# Fitting a minibinder to the protease Prp

The starting design is an 87-residue minibinder that lays its first and third helices against a largely helical face of Prp, the ribosomal processing cysteine protease from Clostridium.

Target sequence: MIEAIFKKKNENIVSFKIEGHAGFDEYNKDIVCSAVSAISQTTLIGILEVLNIHAEYRIVDGFLSLSIEEKTMEDIKSCQVLLHTMLLGLRSMEQGYRDYINVREEEV

Starting binder: SEYKRKVSIFGALNISELEKLMAKHPFSDDTKKLQNELLGVLAALRDEVDGMTREEILALLVAVMVLVAKIVNSAGEAQEEAKRASQ

The predicted pose of the binder on its target:
Amino acid sequence: MIEAIFKKKNENIVSFKIEGHAGFDEYNKDIVCSAVSAISQTTLIGILEVLNIHAEYRIVDGFLSLSIEEKTMEDIKSCQVLLHTMLLGLRSMEQGYRDYINVREEEV
Amino acid sequence: SEYKRKVSIFGALNISELEKLMAKHPFSDDTKKLQNELLGVLAALRDEVDGMTREEILALLVAVMVLVAKIVNSAGEAQEEAKRASQ
């Protein structure tokens, strides 16, 4: 099962973490993992390469995280369209794939 | 800047695994339409990004995420319908 955790300060997403997936031997597990990877990588590109915000991030096997918690409020706000799109996309998938992905939001 | 964005978008937008998995199970015309829309967005990001504003690029990235989620959900719905029909 993939676990996705979004940390929020009020309405602003300031970090996310995705973990719990490595090998694939089932179609639904493979397609969910590939979609989560595509959505999260697109968010990283938008923040790091398009907005040029030097977010703190880590990518290793079975684990992906990004944080803008230490950035200015201006930078945090500029990332919200991308971060909320990611959250809503993963929640939409969670409704159709409940055994494969779990999404949580936590106030910090 | 635009040059770096073009290179990074190609290197980081690797959805070929998702495309291969969906190609094994093309379930409906609606899912195929969503796949074609995604391919068009990715082609624009690959080929035309140098002529786009930052806001245009961000809108396409949002579209990628929305379309990926829609495609996977559409494929899952078709799979569940086929499973129920076989019971």
């Amino acid at each position: 099962m993939i676990e996705a955790i979004f940390k929020k300060k009020n309405e602003n997403i300031v970090s996310f973490k995705i973990e719990g997936h490595a090998g694939f031997d089932e179609y639904n597990k493979d397609i969910v993992c590939s979609a989560v990877s595509a959505i999260s990588q697109t968010t990283l590109i938008g923040i790091l390469e398009v907005l040029n915000i030097h977010a703190e991030y880590r990518i290793v096997d079975g684990f992906l995280s990004l944080s803008i918690e230490e950035k200015t409020m201006e930078d945090i706000k500029s990332c919200q369209v991308l971060l909320h799109t990611m959250l809503l996309g993963l929640r939409s998938m969670e409704q159709g794939y409940r055994d494969y992905i779990n999404v949580r939001e936590e106030e910090v | 800047s635009e040059y770096k964005r073009k290179v990074s978008i190609f290197g980081a937008l690797n959805i070929s695994e998702l495309e291969k998995l969906m190609a094994k199970h093309p379930f409906s015309d609606d899912t195929k339409k969503l796949q074609n829309e995604l391919l068009g967005v990715l082609a624009a990001l690959r080929d035309e990004v140098d002529g786009m504003t930052r806001e245009e690029i961000l809108a396409l990235l949002v579209a990628v995420m929305v379309l990926v989620a829609k495609i996977v959900n559409s494929a899952g719905e078709a799979q569940e319908e086929a499973k129920r029909a076989s019971q």

All structures and binding effects here are computed, and would take experiments to confirm.

Binder helix 3 runs from target Val50 at one end of the site to target Tyr97 and Tyr27 at the other, with binder Met65 near the middle. Helix 1 lies alongside, covering the target from Tyr27 to Ala38. Each mutant changes the binder and is compared with the baseline, the best design so far.

## The middle of helix 3

V64L and M65T alter Val64, which rests on target Thr42, and Met65, which sits among target Ile39, Thr42, Leu82, Thr85 and Met86. Predicted binding is weaker. Leu64 keeps its contact, but Thr65 reaches only target Ile39 and Thr85. An underfilled pocket is a likely cause, though the two effects cannot be separated.

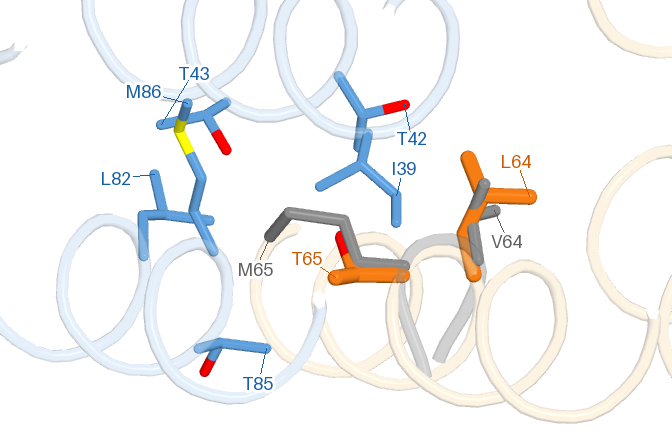
V64L and M65T near target Ile39, Thr42 and Thr85, with old side chains gray, new ones orange and target residues blue. Here and below, any dashes link polar atoms that lie close in one sampled model; a bond that most other predictions lack is treated as absent in the text.

V66E replaces a valine that only grazes target Thr85. Computed binding goes up, and this mutant becomes the baseline. Glu66 is equally peripheral, so contacts do not explain the gain; a charged side chain may simply suit this edge.

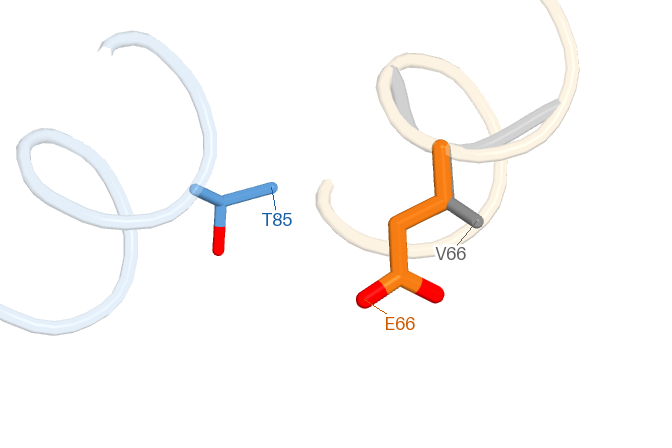
V66E beside target Thr85.

## Helix 1 and the adjoining loop

L18R changes a leucine that now lies against target Ser34. Predicted binding is greatly reduced. The model cannot place this mutant reliably, but a long, charged arginine may be hard to fit so close to the target helix.

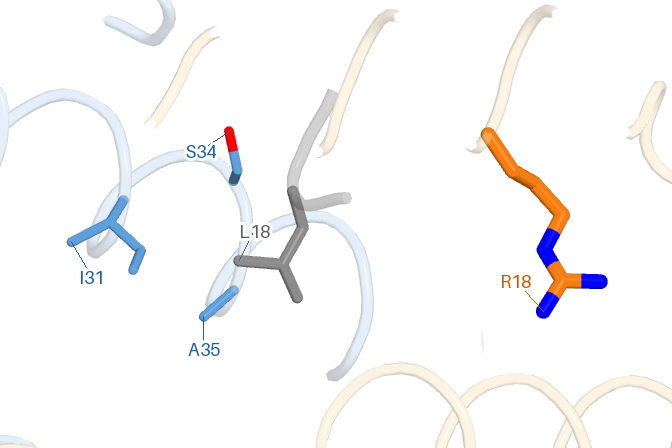
L18R overlaid on the earlier pose, near target Ile31, Ser34 and Ala35.

E17L and L18P change that same leucine along with Glu17, which skims target Ser34. Computed binding goes down sharply. The binder shifts: Leu17 meets target Ala38, while Pro18 has no stable partner. Proline lacks the backbone hydrogen that a helix needs, making it the likelier cause.

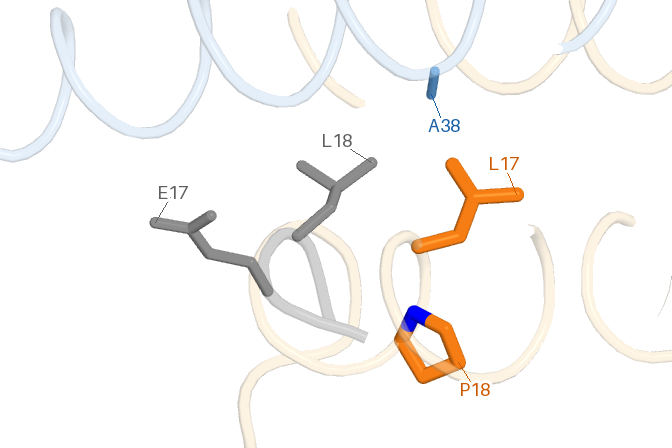
E17L and L18P near target Ala38, with the old binder overlaid on the new pose.

L21I and I57A replace Leu21, against target Asp30, and Ile57, against target Val50. The pair weakens predicted binding. Ile21 now meets target Ile31 and Ser34, and Ala57 still touches Val50, but binder His25 and Arg54 lose their packing with target Tyr27 and Val50, respectively. Either mutation could be unsettling its neighbors.

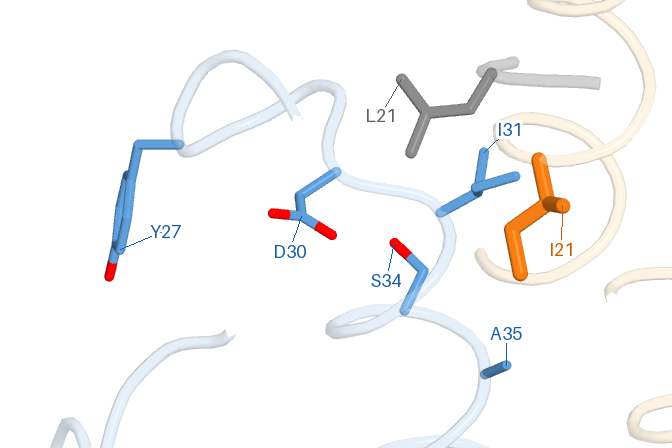
L21I among target Asp30, Ile31 and Ser34.

L21Y and H25Y put tyrosines where Leu21 meets target Asp30 and His25 meets target Tyr27. Predicted binding is much weaker. Both rings keep those partners, while binder Val62 loses target Thr85. Crowding is possible, but the contacts hardly explain so large a drop.

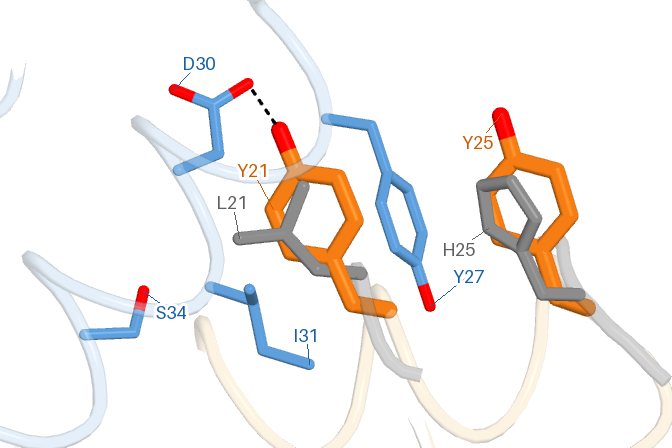
L21Y and H25Y near target Tyr27 and Asp30.

L21I and V62I alter the residues resting on target Asp30 and Thr85, respectively. Computed binding goes down. Ile21 moves to target Ile31, and Ile62 to target Val81. Both mutants containing L21I lose ground, hinting that branching near the backbone fits poorly here, though neither isolates it.

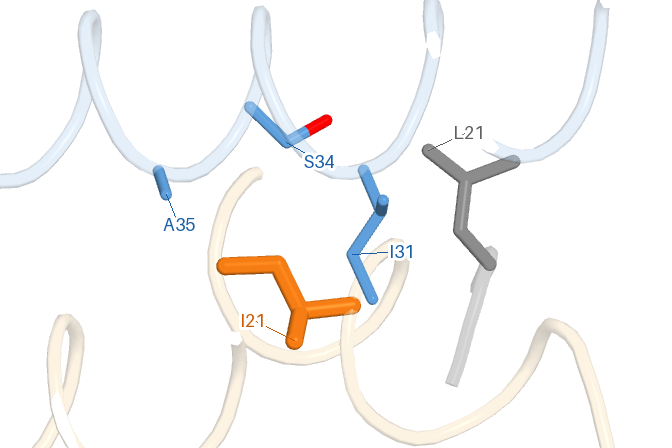
L21I near target Ile31, Ser34 and Ala35, with the old binder overlaid on the new pose.

N14H and M22L change two marginal contacts: Asn14 brushes target Ser37 and Ala38, and Met22 brushes target Ile31. Predicted binding is improved, and both mutations are kept. His14 settles against target Gln41 and Leu22 against Ile31, so closer packing at either spot could be responsible.

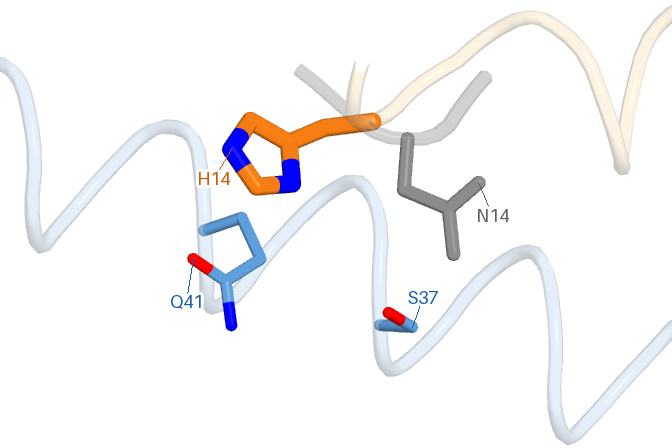
N14H beside target Ser37 and Gln41.

## Along helix 3

A63K and G76Y replace Ala63, which has no consistent target contact, and Gly76, whose backbone hydrogen-bonds to target Tyr97. Predicted binding is stronger, and the pair joins the baseline. Lys63 finds no partner, whereas Tyr76 keeps the bond and lies against target Gly96 and Tyr97. That added surface may help, but contacts also shift elsewhere, including a new hydrogen bond from binder His14 to target Gln41.

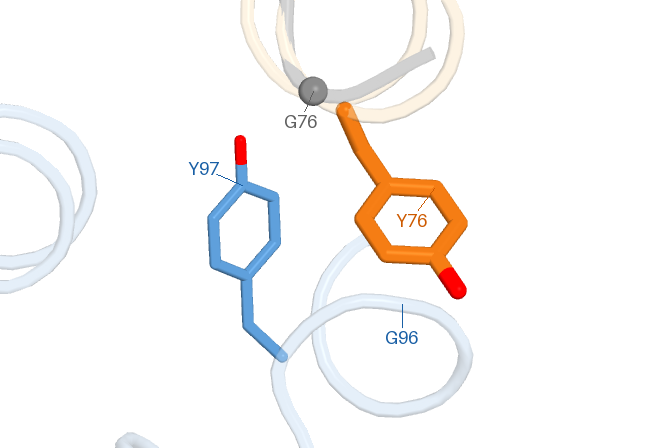
G76Y beside target Gly96 and Tyr97.

A69L and Y76Q change Ala69, against target Gly89, and the tyrosine covering target Gly96 and Tyr97. Predicted binding is about the same, so the baseline stays. Leu69 adds target Ser92, while Gln76 keeps both partners and hydrogen-bonds to the Gly96 backbone. An aromatic ring may be unnecessary here.

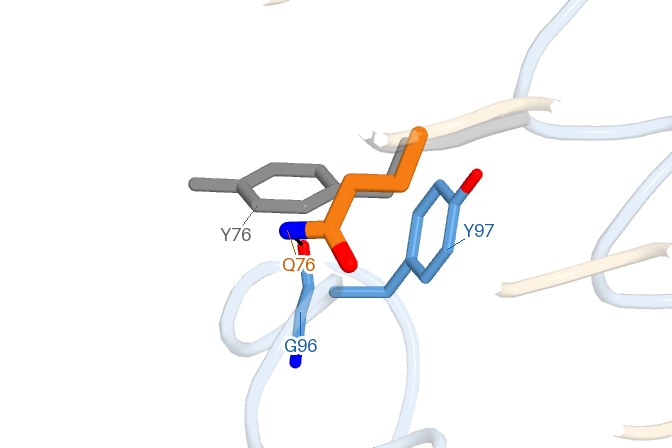
Y76Q beside target Gly96 and Tyr97.

I57V and M65R alter the isoleucine on target Val50 and the methionine in the pocket around target Ile39 and Met86. Computed binding goes down steeply. Val57 scarcely reaches Val50. Arg65 hydrogen-bonds to target Thr43, Thr85 and the Leu82 backbone, but such bonds probably cannot repay the cost of moving a charge from water into a mostly nonpolar pocket.

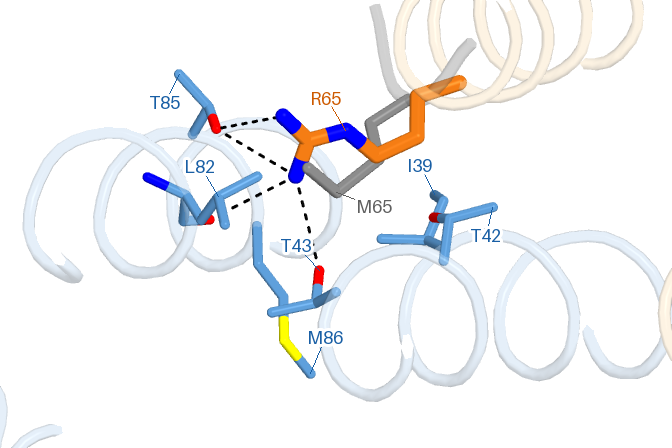
M65R among target Ile39, Thr43, Leu82, Thr85 and Met86.

## The rim of the site

H14S replaces the histidine that touches target Ala38 and hydrogen-bonds to target Gln41. Predicted binding is essentially unchanged, and His14 stays. Ser14 makes no lasting contact, which suggests that the histidine's interactions add little overall.

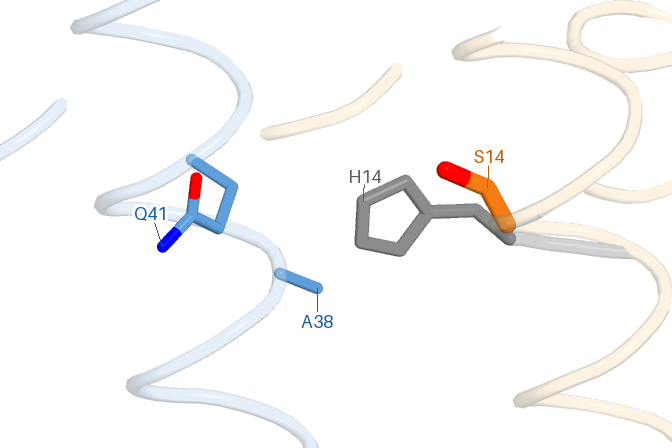
H14S near target Ala38 and Gln41.

Y76H swaps the ring lying on target Gly96 and Tyr97. Computed binding holds roughly level, and Tyr76 is retained. His76 touches both residues and hydrogen-bonds to the Gly96 backbone, as glutamine does. Several side chains seem able to cover this patch.

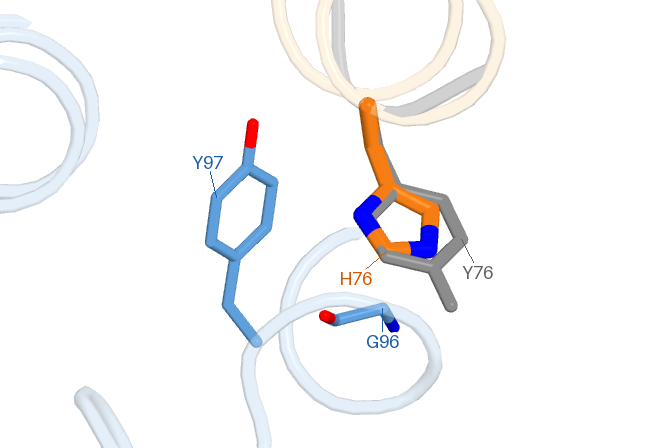
Y76H beside target Gly96 and Tyr97.

L21N and I57F replace Leu21, now against target Asp30 and Ile31, and Ile57, against target Val50. Predicted binding is reduced. Asn21 adds hydrogen bonds to target Ser34 and the Asp30 backbone. Phe57 keeps Val50, but binder Tyr3 loses it. The bulky ring may displace that neighbor, or asparagine's bonds may merely replace bonds to water.

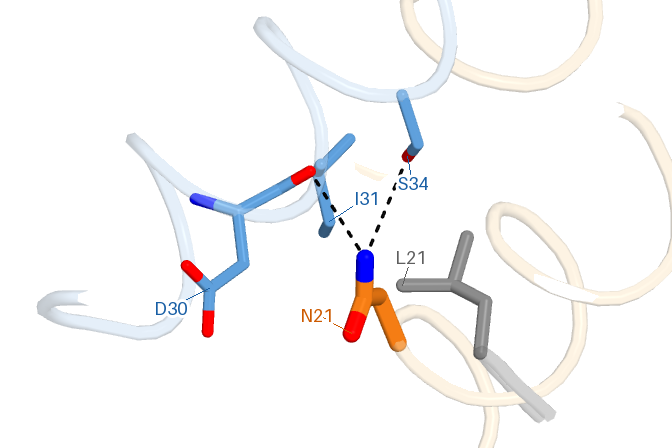
L21N among target Asp30, Ile31 and Ser34.

H14Q changes the histidine beside target Ala38 and Gln41. There is little change in predicted binding, and none to the baseline. Gln14 preserves a hydrogen bond to Gln41, but serine does about as well without one, so the position appears tolerant.

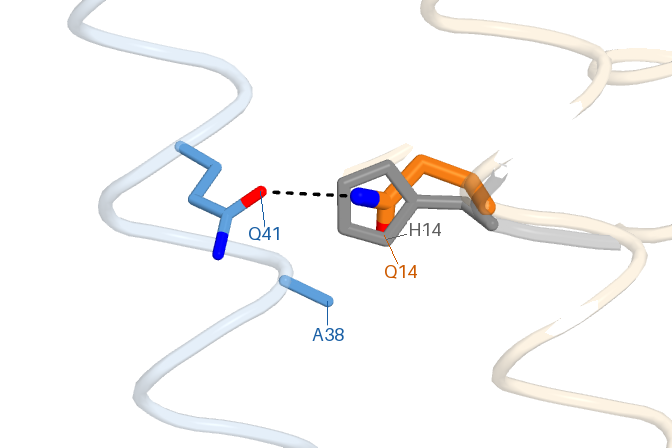
H14Q near target Ala38 and Gln41.

## Around target Glu49 and Val50

Y3H replaces a tyrosine lying across target Glu49 and Val50. Computed binding goes down. His3 keeps only Glu49, and binder Phe10 loses target Thr42. The smaller, more polar ring probably covers this patch less well.

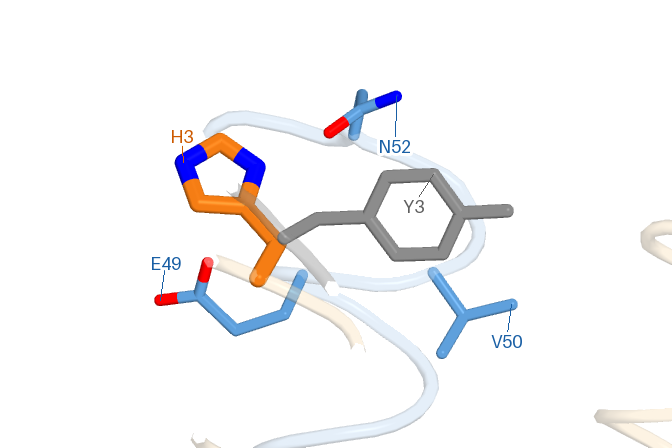
Y3H near target Glu49, Val50 and Asn52.

I57V, on its own, trims the isoleucine touching target Val50. Predicted binding is practically unchanged, and Ile57 stays. Valine maintains the contact, which points to M65R as the main cause of the earlier steep loss.

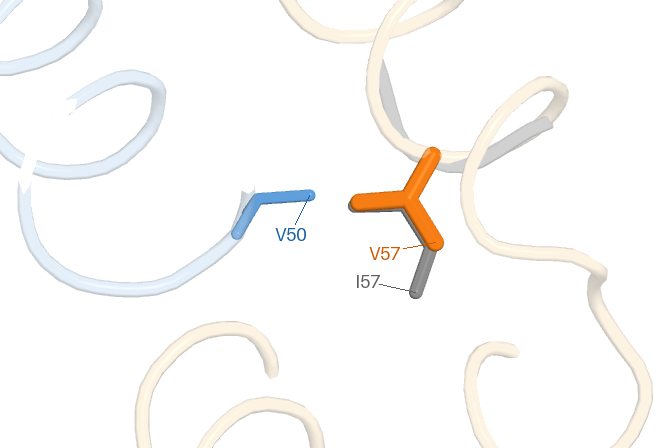
I57V beside target Val50.

Y3S and Y76H replace the tyrosine on target Glu49 and Val50 and the one on target Gly96 and Tyr97. Predicted binding is far weaker. His76 keeps its partners, but Ser3 only brushes Glu49. Binder Lys6 loses its salt bridge to Glu49, and binder Phe10 loses target Gln41 and Thr42. Since Y76H alone is neutral, removing the Tyr3 ring is the likely cause.

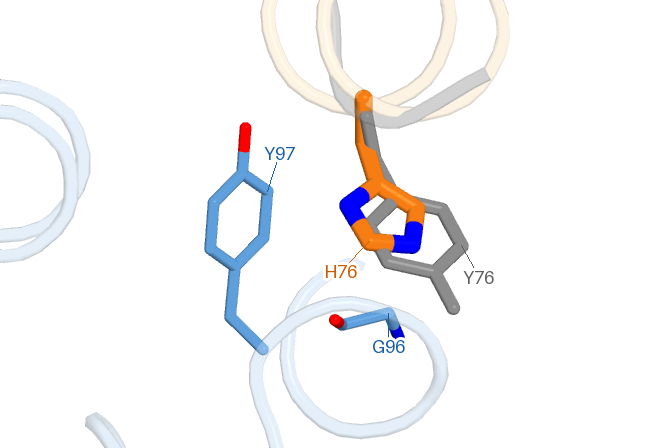
Y76H in the double mutant, beside target Gly96 and Tyr97.

K6R and V62L change Lys6, salt-bridged to target Glu49, and Val62, which now only skims target Val81, Leu82 and Thr85. Computed binding stays about level, and neither is kept. Arg6 preserves the bridge and Leu62 fits more closely against those residues, apparently for little net benefit.

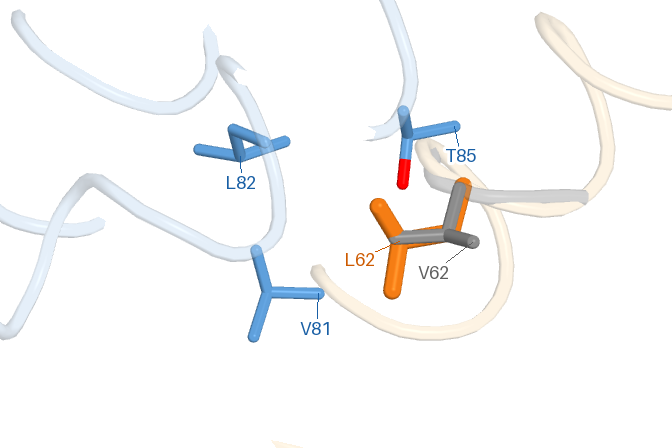
V62L near target Val81, Leu82 and Thr85.

## What Prp wants from a binder

The best design carries N14H, M22L, A63K, V66E and G76Y, and its predicted binding is far stronger than that of the starting design.

Final binder: SEYKRKVSIFGALHISELEKLLAKHPFSDDTKKLQNELLGVLAALRDEVDGMTREEILALLVKVMELVAKIVNSAYEAQEEAKRASQ

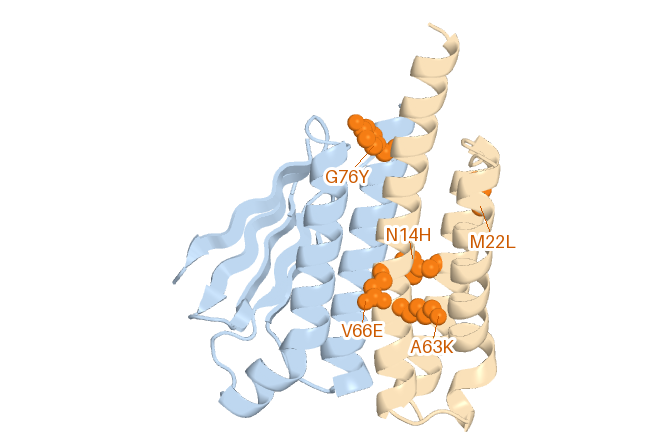
The final complex, with the target pale blue, the binder pale orange and side chains that differ from the start as orange spheres.

The predictions favor a nonpolar face on binder helix 3, with Met65 filling the pocket around target Ile39, Leu82 and Met86. They also favor a large ring at binder position 3, over target Glu49 and Val50: tyrosine outperforms histidine, and the serine mutant falls far behind. Leucines at binder positions 18 and 21 look worth keeping, although the evidence for 21 comes only from double mutants.

Other binder positions allow choice. Position 76 accepts tyrosine, histidine or glutamine; 14 accepts histidine, glutamine or serine; 57 accepts isoleucine or valine; and 6 accepts lysine or arginine opposite target Glu49. Glutamate is favored over valine at 66.

The predictions argue against a charged or short side chain at binder position 65, arginine or proline at 18, and paired tyrosines at 21 and 25. On this surface, they favor preserving well-fitted nonpolar packing over trading it for new hydrogen bonds.